# Mutating a minibinder against dihydrofolate reductase

The target was dihydrofolate reductase.

Target sequence: MIISIIVAIAENNAIGKNNQLLWHMPNDLKHFKEITSGRTIVMGRKTFDSVGKPLPKRRNIVVTRQEIEIPGCEVVKSIDEGLALCDGEDEVFIGGGAEIYRQAMDKTDRIYLTIIHKVFDADTFFPEIDYSQWNEVSRERHEPDEKNPLPYSFITLDRR

Starting minibinder: DELEEYLKEAEELSTKLYFKMEKKGKKMSKEIQKALFDAYVERKYGIPNPKSIKKLRKLLKEN

The two are predicted to dock like this:
């Protein structure tokens, strides 16, 4: 089973600022959907709460310490518990937030990384990537267009 | 199909509003920021929300 992170980051590793839009990049949204559709996604409770509903066409696993039920989701207390539910699956996605990315990093085999080529003021950041541990298997640089105002790159990293 | 048409409209409205505010060169109001953020999250995860569409249309007319 391949354990994958999927994430979009700025040049300064910014991933979020609470309840505020960092960037408007429709093509990153399409990329996220294409990669994760029909697959399992593991997310933290804060990330789930910002969505408010189970993600359609995907198996939803939510990590929280609370003893709760969330209709349409499988609720677990740890990433390891969530991964144990995915026996026999080809690839499982870690969809954030920041704490979940930090906990999952050492378990992760692949990163689907989008870099938005600008620095942003933020309060939430992706963990620093030690690129000596990762082999870059592809990189697609995209220039701005009518709908996507910033340059961006889609990068796939496989763990060495 | 109905989901894809919905998401296409949400993308179009969000894109128009974003660029309209960017052309003005002003700091976006909290209301506009929240509307764009909510629509972005809903589009990322494929979740239709008619209230978000109404809000985006209203803000486009007002600004």
């Amino acid at each position: 089973m391949i354990i994958s992170i999927i994430v979009a980051i700025a040049e300064n590793n910014a991933i979020g600022k609470n309840n505020q839009l960092l960037w408007h990049m429709p093509n990153d949204l399409k990329h996220f959907k294409e990669i994760t559709s029909g697959r399992t996604i593991v997310m933290g409770r804060k990330t789930f709460d910002s969505v408010g509903k189970p993600l359609p066409k995907r198996r939803n696993i939510v990590v929280t310490r609370q003893e709760i039920e969330i209709p349409g989701c499988e609720v677990v207390k740890s990433i390891d518990e969530g991964l144990a539910l995915c026996d026999g699956e080809d690839e499982v996605f870690i969809g954030g937030g920041a704490e979940i990315y930090r906990q999952a990093m050492d378990k992760t085999d692949r990163i689907y990384l989008t870099i938005i080529h600008k620095v942003f003021d933020a309060d939430t950041f992706f963990p620093e990537i030690d690129y000596s541990q990762w082999n870059e298997v592809s990189r697609e640089r995209h220039e701005p267009d009518e709908k996507n105002p910033l340059p961006y790159s889609f990068i796939t990293l496989d763990r060495r | 199909d109905e989901l894809e048409e919905y998401l296409k409209e949400a993308e179009e409205l969000s894109t128009k509003l974003y660029f309209k505010m960017e052309k003005k060169g002003k700091k976006m109001s909290k209301e506009i920021q929240k509307a764009l953020f909510d629509a972005y999250v809903e589009r990322k995860y494929g979740i239709p929300n008619p209230k978000s569409i109404k809000k985006l249309r209203k803000l486009l007319k007002e600004n």

Every structure and effect described here was predicted, and none rests on a binding measurement.

## R43M

The first variant carried R43M in the binder's second helix, and computed binding went up. Arginine and methionine both lay against the target's Leu29. Methionine may have suited this nonpolar neighbour better because it offered a flexible chain without a charge. Elsewhere, binder Glu11 and Thr15 gained packing against target Lys147 and His24, respectively, while binder Ile47 lost touch with target Val51. This variant became the incumbent.

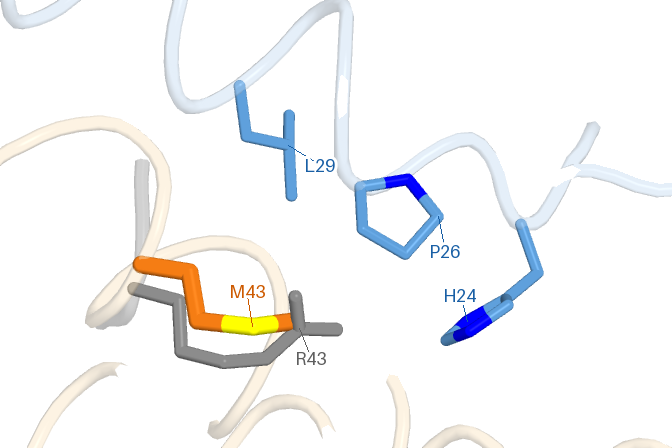
R43M, with the old side chain in gray, the new one in orange and target His24, Pro26 and Leu29 in blue. Dashes in these pictures mark polar contacts in a single prediction; some don't hold up in repeat predictions, and the text doesn't count them.

## F19Y, F37N and K44W

Together, F19Y, F37N and K44W were predicted to diminish binding greatly. In the incumbent, Phe19 on the first helix met target Pro149, while on the second helix Phe37 met target Asn19 and Lys44 lay across target Leu29 and Phe32. The variant could not be placed reliably, so its contacts were unknown. A bulky tryptophan may have crowded the interface, but no mutation could be blamed individually, and all were discarded.

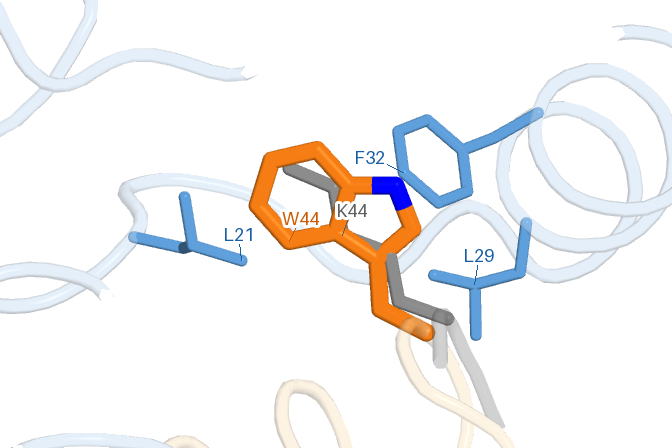
K44W beside target Leu21, Leu29 and Phe32.

## T15I, V41W and K44I

Computed binding fell sharply with T15I, V41W and K44I, leaving the incumbent in place. Binder Thr15 had hydrogen-bonded to target His24, and binder Val41 had rested on target Val51. No dependable pose emerged, so explanations were tentative: isoleucine lacked threonine's hydroxyl, tryptophan needed far more room than valine, and a branched residue at position 44 might not have followed lysine's path over target Leu29 and Phe32.

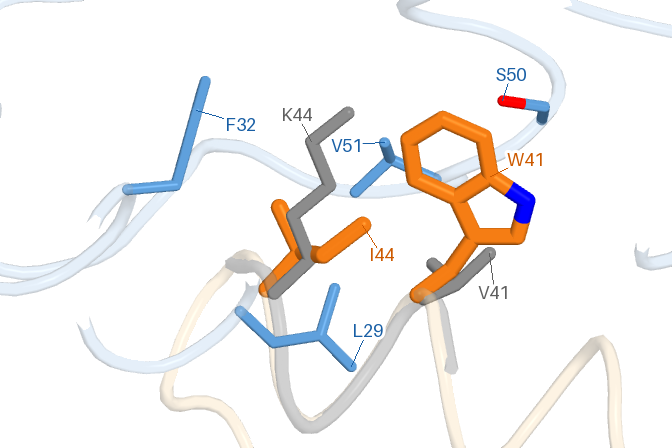
K44I and V41W, superimposed on the incumbent's pose, with target Leu29, Phe32, Ser50 and Val51.

## I47W

The single mutation I47W, in the loop after the binder's second helix, sent computed binding down. Tryptophan touched target Lys53 and Pro56 just as isoleucine had, so the larger ring found no additional partner. Binder Asp1 gained a salt bridge to target Lys57, while the packing that Glu11 and Thr15 had acquired with R43M disappeared. The extra bulk may have shifted how the binder sat, and Ile47 was retained.

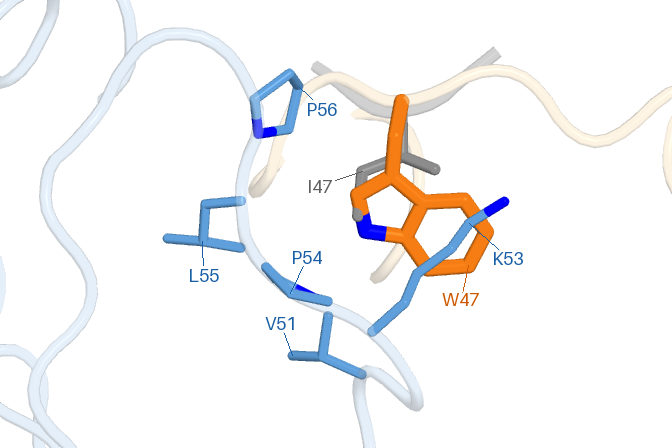
I47W near target Val51, Lys53, Pro54, Leu55 and Pro56.

## L7D

With L7D in the first helix, computed binding stayed about the same. Leucine had leaned on target Lys33, whereas aspartate formed a salt bridge with it, and several contacts shifted elsewhere. Lysine offered both a hydrocarbon stem and a charged tip, and engaging either seemed to serve about equally well. The mutation was not carried forward.

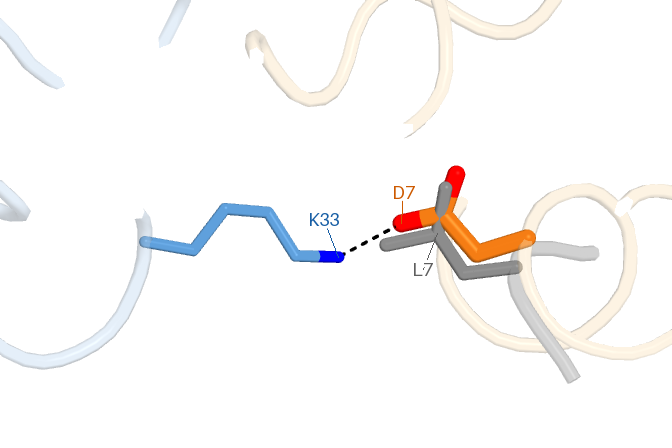
L7D next to target Lys33.

## Y45W

Y45W, at the end of the second helix, made no appreciable difference to predicted binding. Like tyrosine, tryptophan nestled among target Phe32, Val51 and Leu55 and kept a backbone hydrogen bond to target Arg58. It also reached the target's Ile41, although binder Glu11 and Thr15 lost some packing. This hydrophobic pocket apparently accepted a larger ring without net benefit, and the incumbent kept Tyr45.

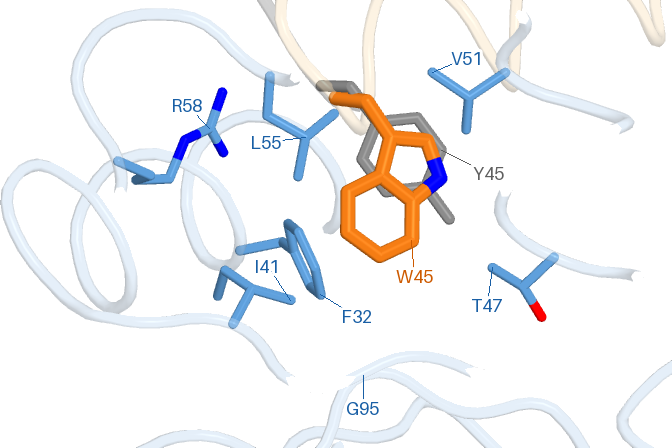
Y45W among target Phe32, Ile41, Thr47, Val51, Leu55, Arg58 and Gly95.

## M43R, K44R and Y45F

The combination of M43R, K44R and Y45F was predicted to diminish binding and was dropped. Each position kept its target partners, and the bond to target Arg58 survived because it did not involve tyrosine's hydroxyl. Binder Phe37 and Tyr40 gained contacts while Glu11 and Thr15 lost some. Since M43R reversed an earlier gain, it was a plausible contributor, but the effects of the other mutations could not be separated.

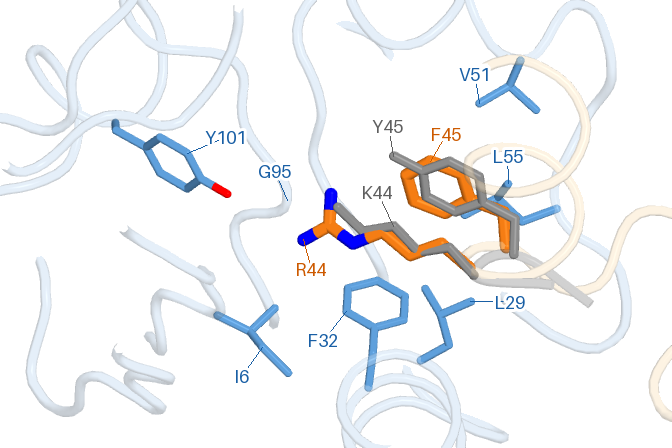
Y45F and K44R with surrounding target residues, including Leu29, Phe32, Val51 and Leu55.

## T15K, Y18M, F19K and Y45F

Computed binding went down steeply when T15K, Y18M, F19K and Y45F were combined. The incumbent's Thr15 and Tyr18 had both touched target His24, and its Phe19 had covered target Pro149. The variant's position on the target was too uncertain to interpret. New lysines near target Lys147 could have added repulsion while removing useful packing, though this remained an inference. None of the mutations was kept.

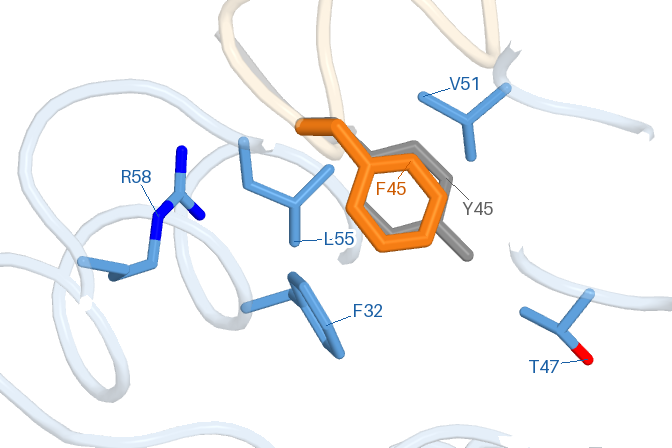
Y45F, overlaid on the incumbent's pose, with target Phe32, Thr47, Val51, Leu55 and Arg58.

## Q33N

Shortening a side chain in the second helix through Q33N was predicted to boost binding. Glutamine had only grazed target Gln20, and asparagine made no persistent contact with the target, so the contacts did not explain the gain. The variant, now carrying R43M and Q33N, became the incumbent.

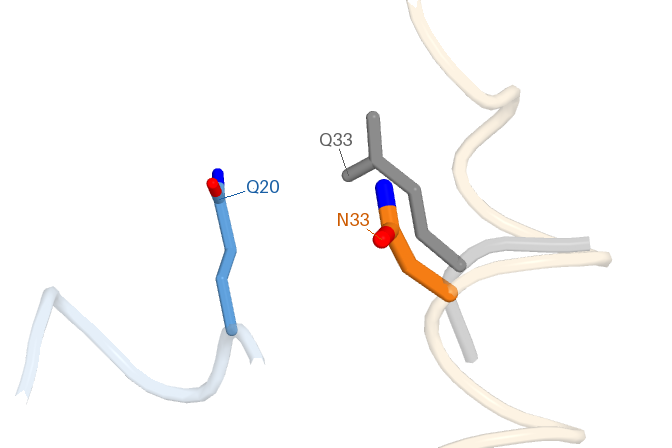
Q33N near target Gln20.

## L7E, E11Y, M43Y and I47D

A large drop in computed binding followed L7E, E11Y, M43Y and I47D, and the incumbent stood. Binder Glu11 had formed salt bridges with target Lys30 and Lys147, which tyrosine could not reproduce. The other mutations put charges where Leu7 and Ile47 had provided nonpolar packing, and a rigid ring where Met43 had met target Leu29. Any of these might have mattered, and no trustworthy pose was available to distinguish them.

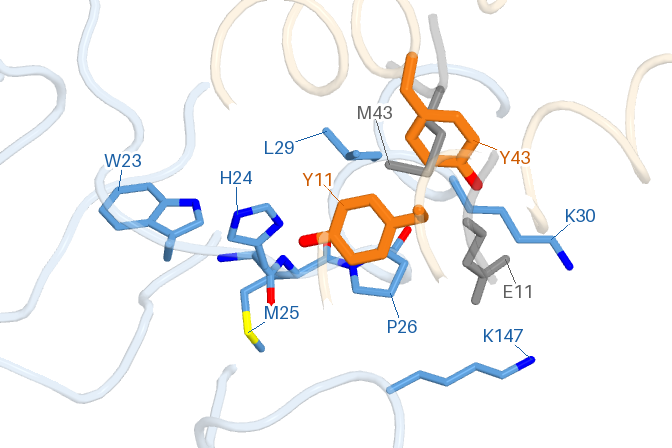
E11Y and M43Y with nearby target residues, including Pro26, Leu29, Lys30 and Lys147.

## Y6F, F37I and Y40Q

Computed binding went up with Y6F, F37I and Y40Q, and all three entered the incumbent. Binder position 6 had no lasting target contact before or after. Phe37 had touched target Asn19, Leu21 and Ser50, whereas Ile37 touched target Gln20 and Leu21. Gln40 preserved tyrosine's packing against target Leu21 and Leu29 and added a hydrogen bond to the backbone of target Trp23.

Binder Tyr18 and Leu36 also gained contact with target Leu21, and binder Asn33 hydrogen-bonded to its backbone. Smaller side chains may have let the helices settle against this target loop, but the credit belonged to the set as a whole.

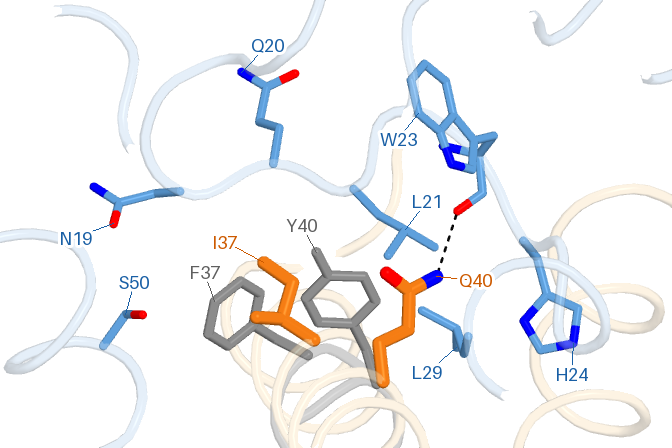
F37I and Y40Q beside target Asn19, Gln20, Leu21, Trp23, His24, Leu29 and Ser50.

## E11W, K44I and I47W

The variant bearing E11W, K44I and I47W saw computed binding go far down, and it was set aside. No reliable bound arrangement was found. Tryptophan removed the charge that had paired binder Glu11 with target Lys30 and Lys147, and isoleucine shortened the chain that had spanned target Leu29 and Phe32. I47W alone had been unfavorable earlier, but less so, suggesting that the other mutations added to the loss.

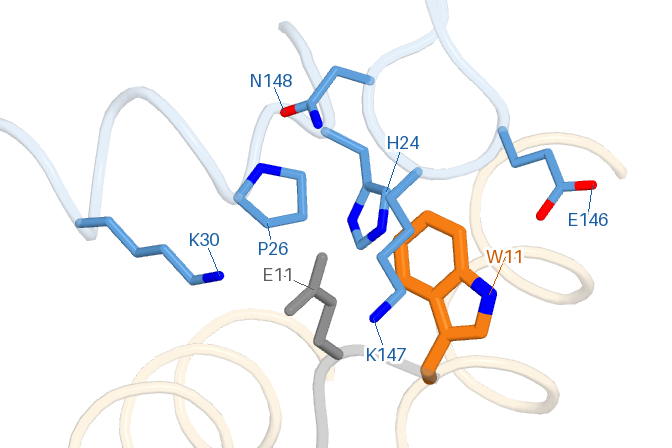
E11W among target His24, Pro26, Lys30, Glu146, Lys147 and Asn148.

## S52A

S52A, in the binder's third helix, left computed binding essentially level. Neither serine nor alanine engaged the target consistently, which fitted the neutral result. The incumbent kept serine.

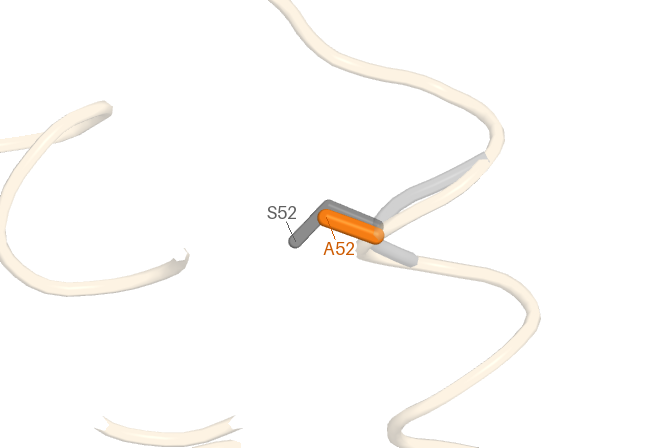
S52A, with no target residue close enough to be drawn.

## K16E, K27P, N33L and V41I

As a group, K16E, K27P, N33L and V41I were predicted to boost binding, giving a new incumbent. Binder Asn33 had touched target Gln20 and hydrogen-bonded to the backbone of target Leu21. Leucine gave up that bond but lay along target Asn19, Gln20 and Leu21, while binder Ile37 lost its contact with Gln20. Binder Ile41, slightly larger than valine, remained on target Val51.

Binder positions 16 and 27 had no regular target partners in either design. Broader packing by Leu33 might have helped, as might a loop stiffened by proline or the change in charge, but no variant isolated these effects.

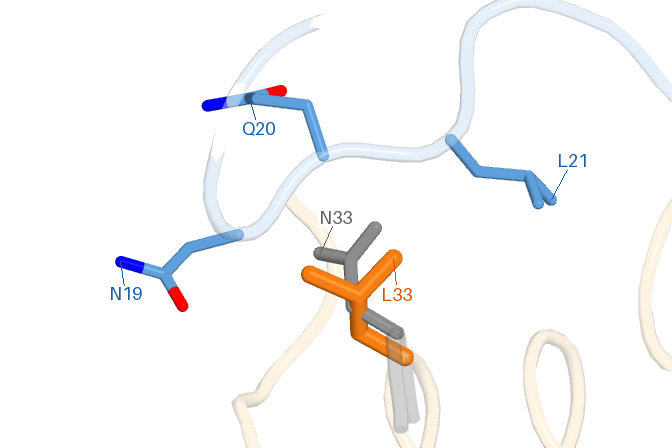
N33L alongside target Asn19, Gln20 and Leu21.

## K44E

Reversing a charge with K44E brought computed binding down. Glutamate lay against target Leu29 and Phe32, as lysine had, so no lost partner accounted for the decline. Lysine's longer hydrocarbon stem may have covered these nonpolar residues while holding its charge farther from them. Lys44 stayed.

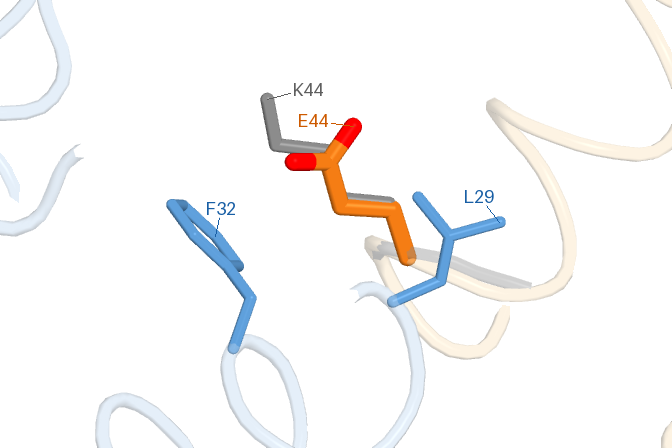
K44E against target Leu29 and Phe32.

## K8T, F19M and I37V

Predicted binding hardly moved with K8T, F19M and I37V. Binder position 8 remained without a stable target contact, methionine took over phenylalanine's packing on target Pro149, and the shorter Val37 only brushed target Leu21. Binder Glu11 also lost its salt bridge to target Lys147. These changes were either minor or offset one another, and they were not adopted.

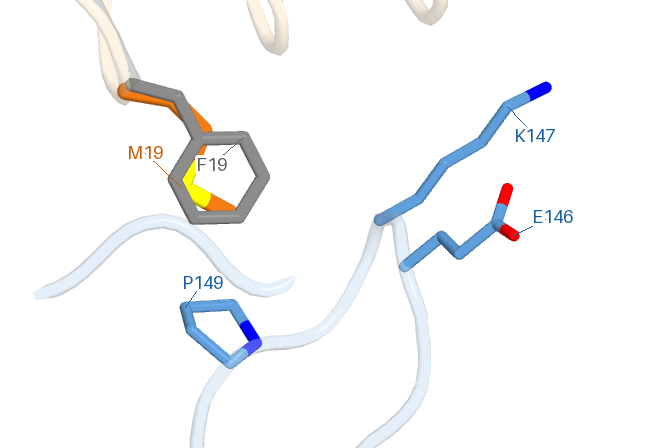
F19M near target Glu146, Lys147 and Pro149.

## The final design

The best design overall was the incumbent established by K16E, K27P, N33L and V41I. Relative to the start it carried Y6F, K16E, K27P, Q33L, F37I, Y40Q, V41I and R43M. Its computed binding was far higher, and its interface was predicted with confidence.

Final sequence: DELEEFLKEAEELSTELYFKMEKKGKPMSKEILKALIDAQIEMKYGIPNPKSIKKLRKLLKEN

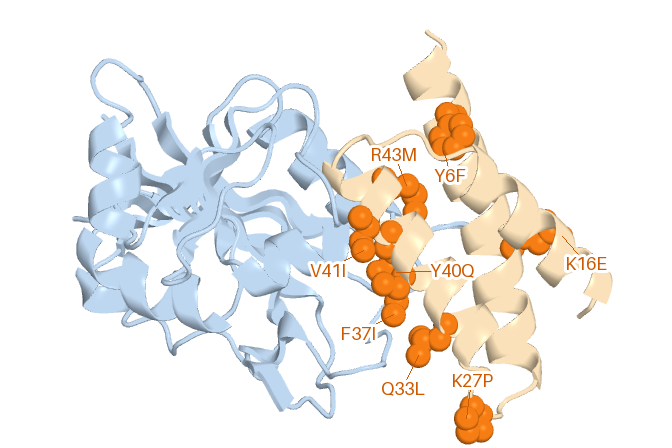
The final complex, with the target in pale blue, the binder in pale orange and side chains that differ from the start as orange spheres.

## What the predictions favored

Along the binder's second helix, the predictions favored medium-sized nonpolar side chains: Leu33, Leu36 and Ile37 around target Leu21, Ile41 on target Val51, and Met43 on target Leu29. Among them, Gln40 supplied a hydrogen bond to the backbone of target Trp23. Of these choices, only Met43 was tested alone. Farther along, the favored design had the long chain of Lys44 over target Leu29 and Phe32, an aromatic residue at position 45 among target Phe32, Val51 and Leu55, and a compact Ile47 against target Lys53 and Pro56. Tyrosine and tryptophan served comparably at position 45.

On the first helix, the favored design paired acidic residues with target lysines, placing Glu4 by target Lys33 and Glu11 by target Lys30 and Lys147. Binder Thr15 and Tyr18 met target His24, and a nonpolar residue at position 19 covered target Pro149. Position 7 accepted either leucine or aspartate.

The predictions argued most directly against arginine at binder position 43, glutamate at 44 and tryptophan at 47. The largest computed losses came from combinations that replaced Glu11 with an aromatic residue, replaced Thr15, or put tryptophan or isoleucine at position 44. Those changes called for caution, although their individual costs remained unresolved.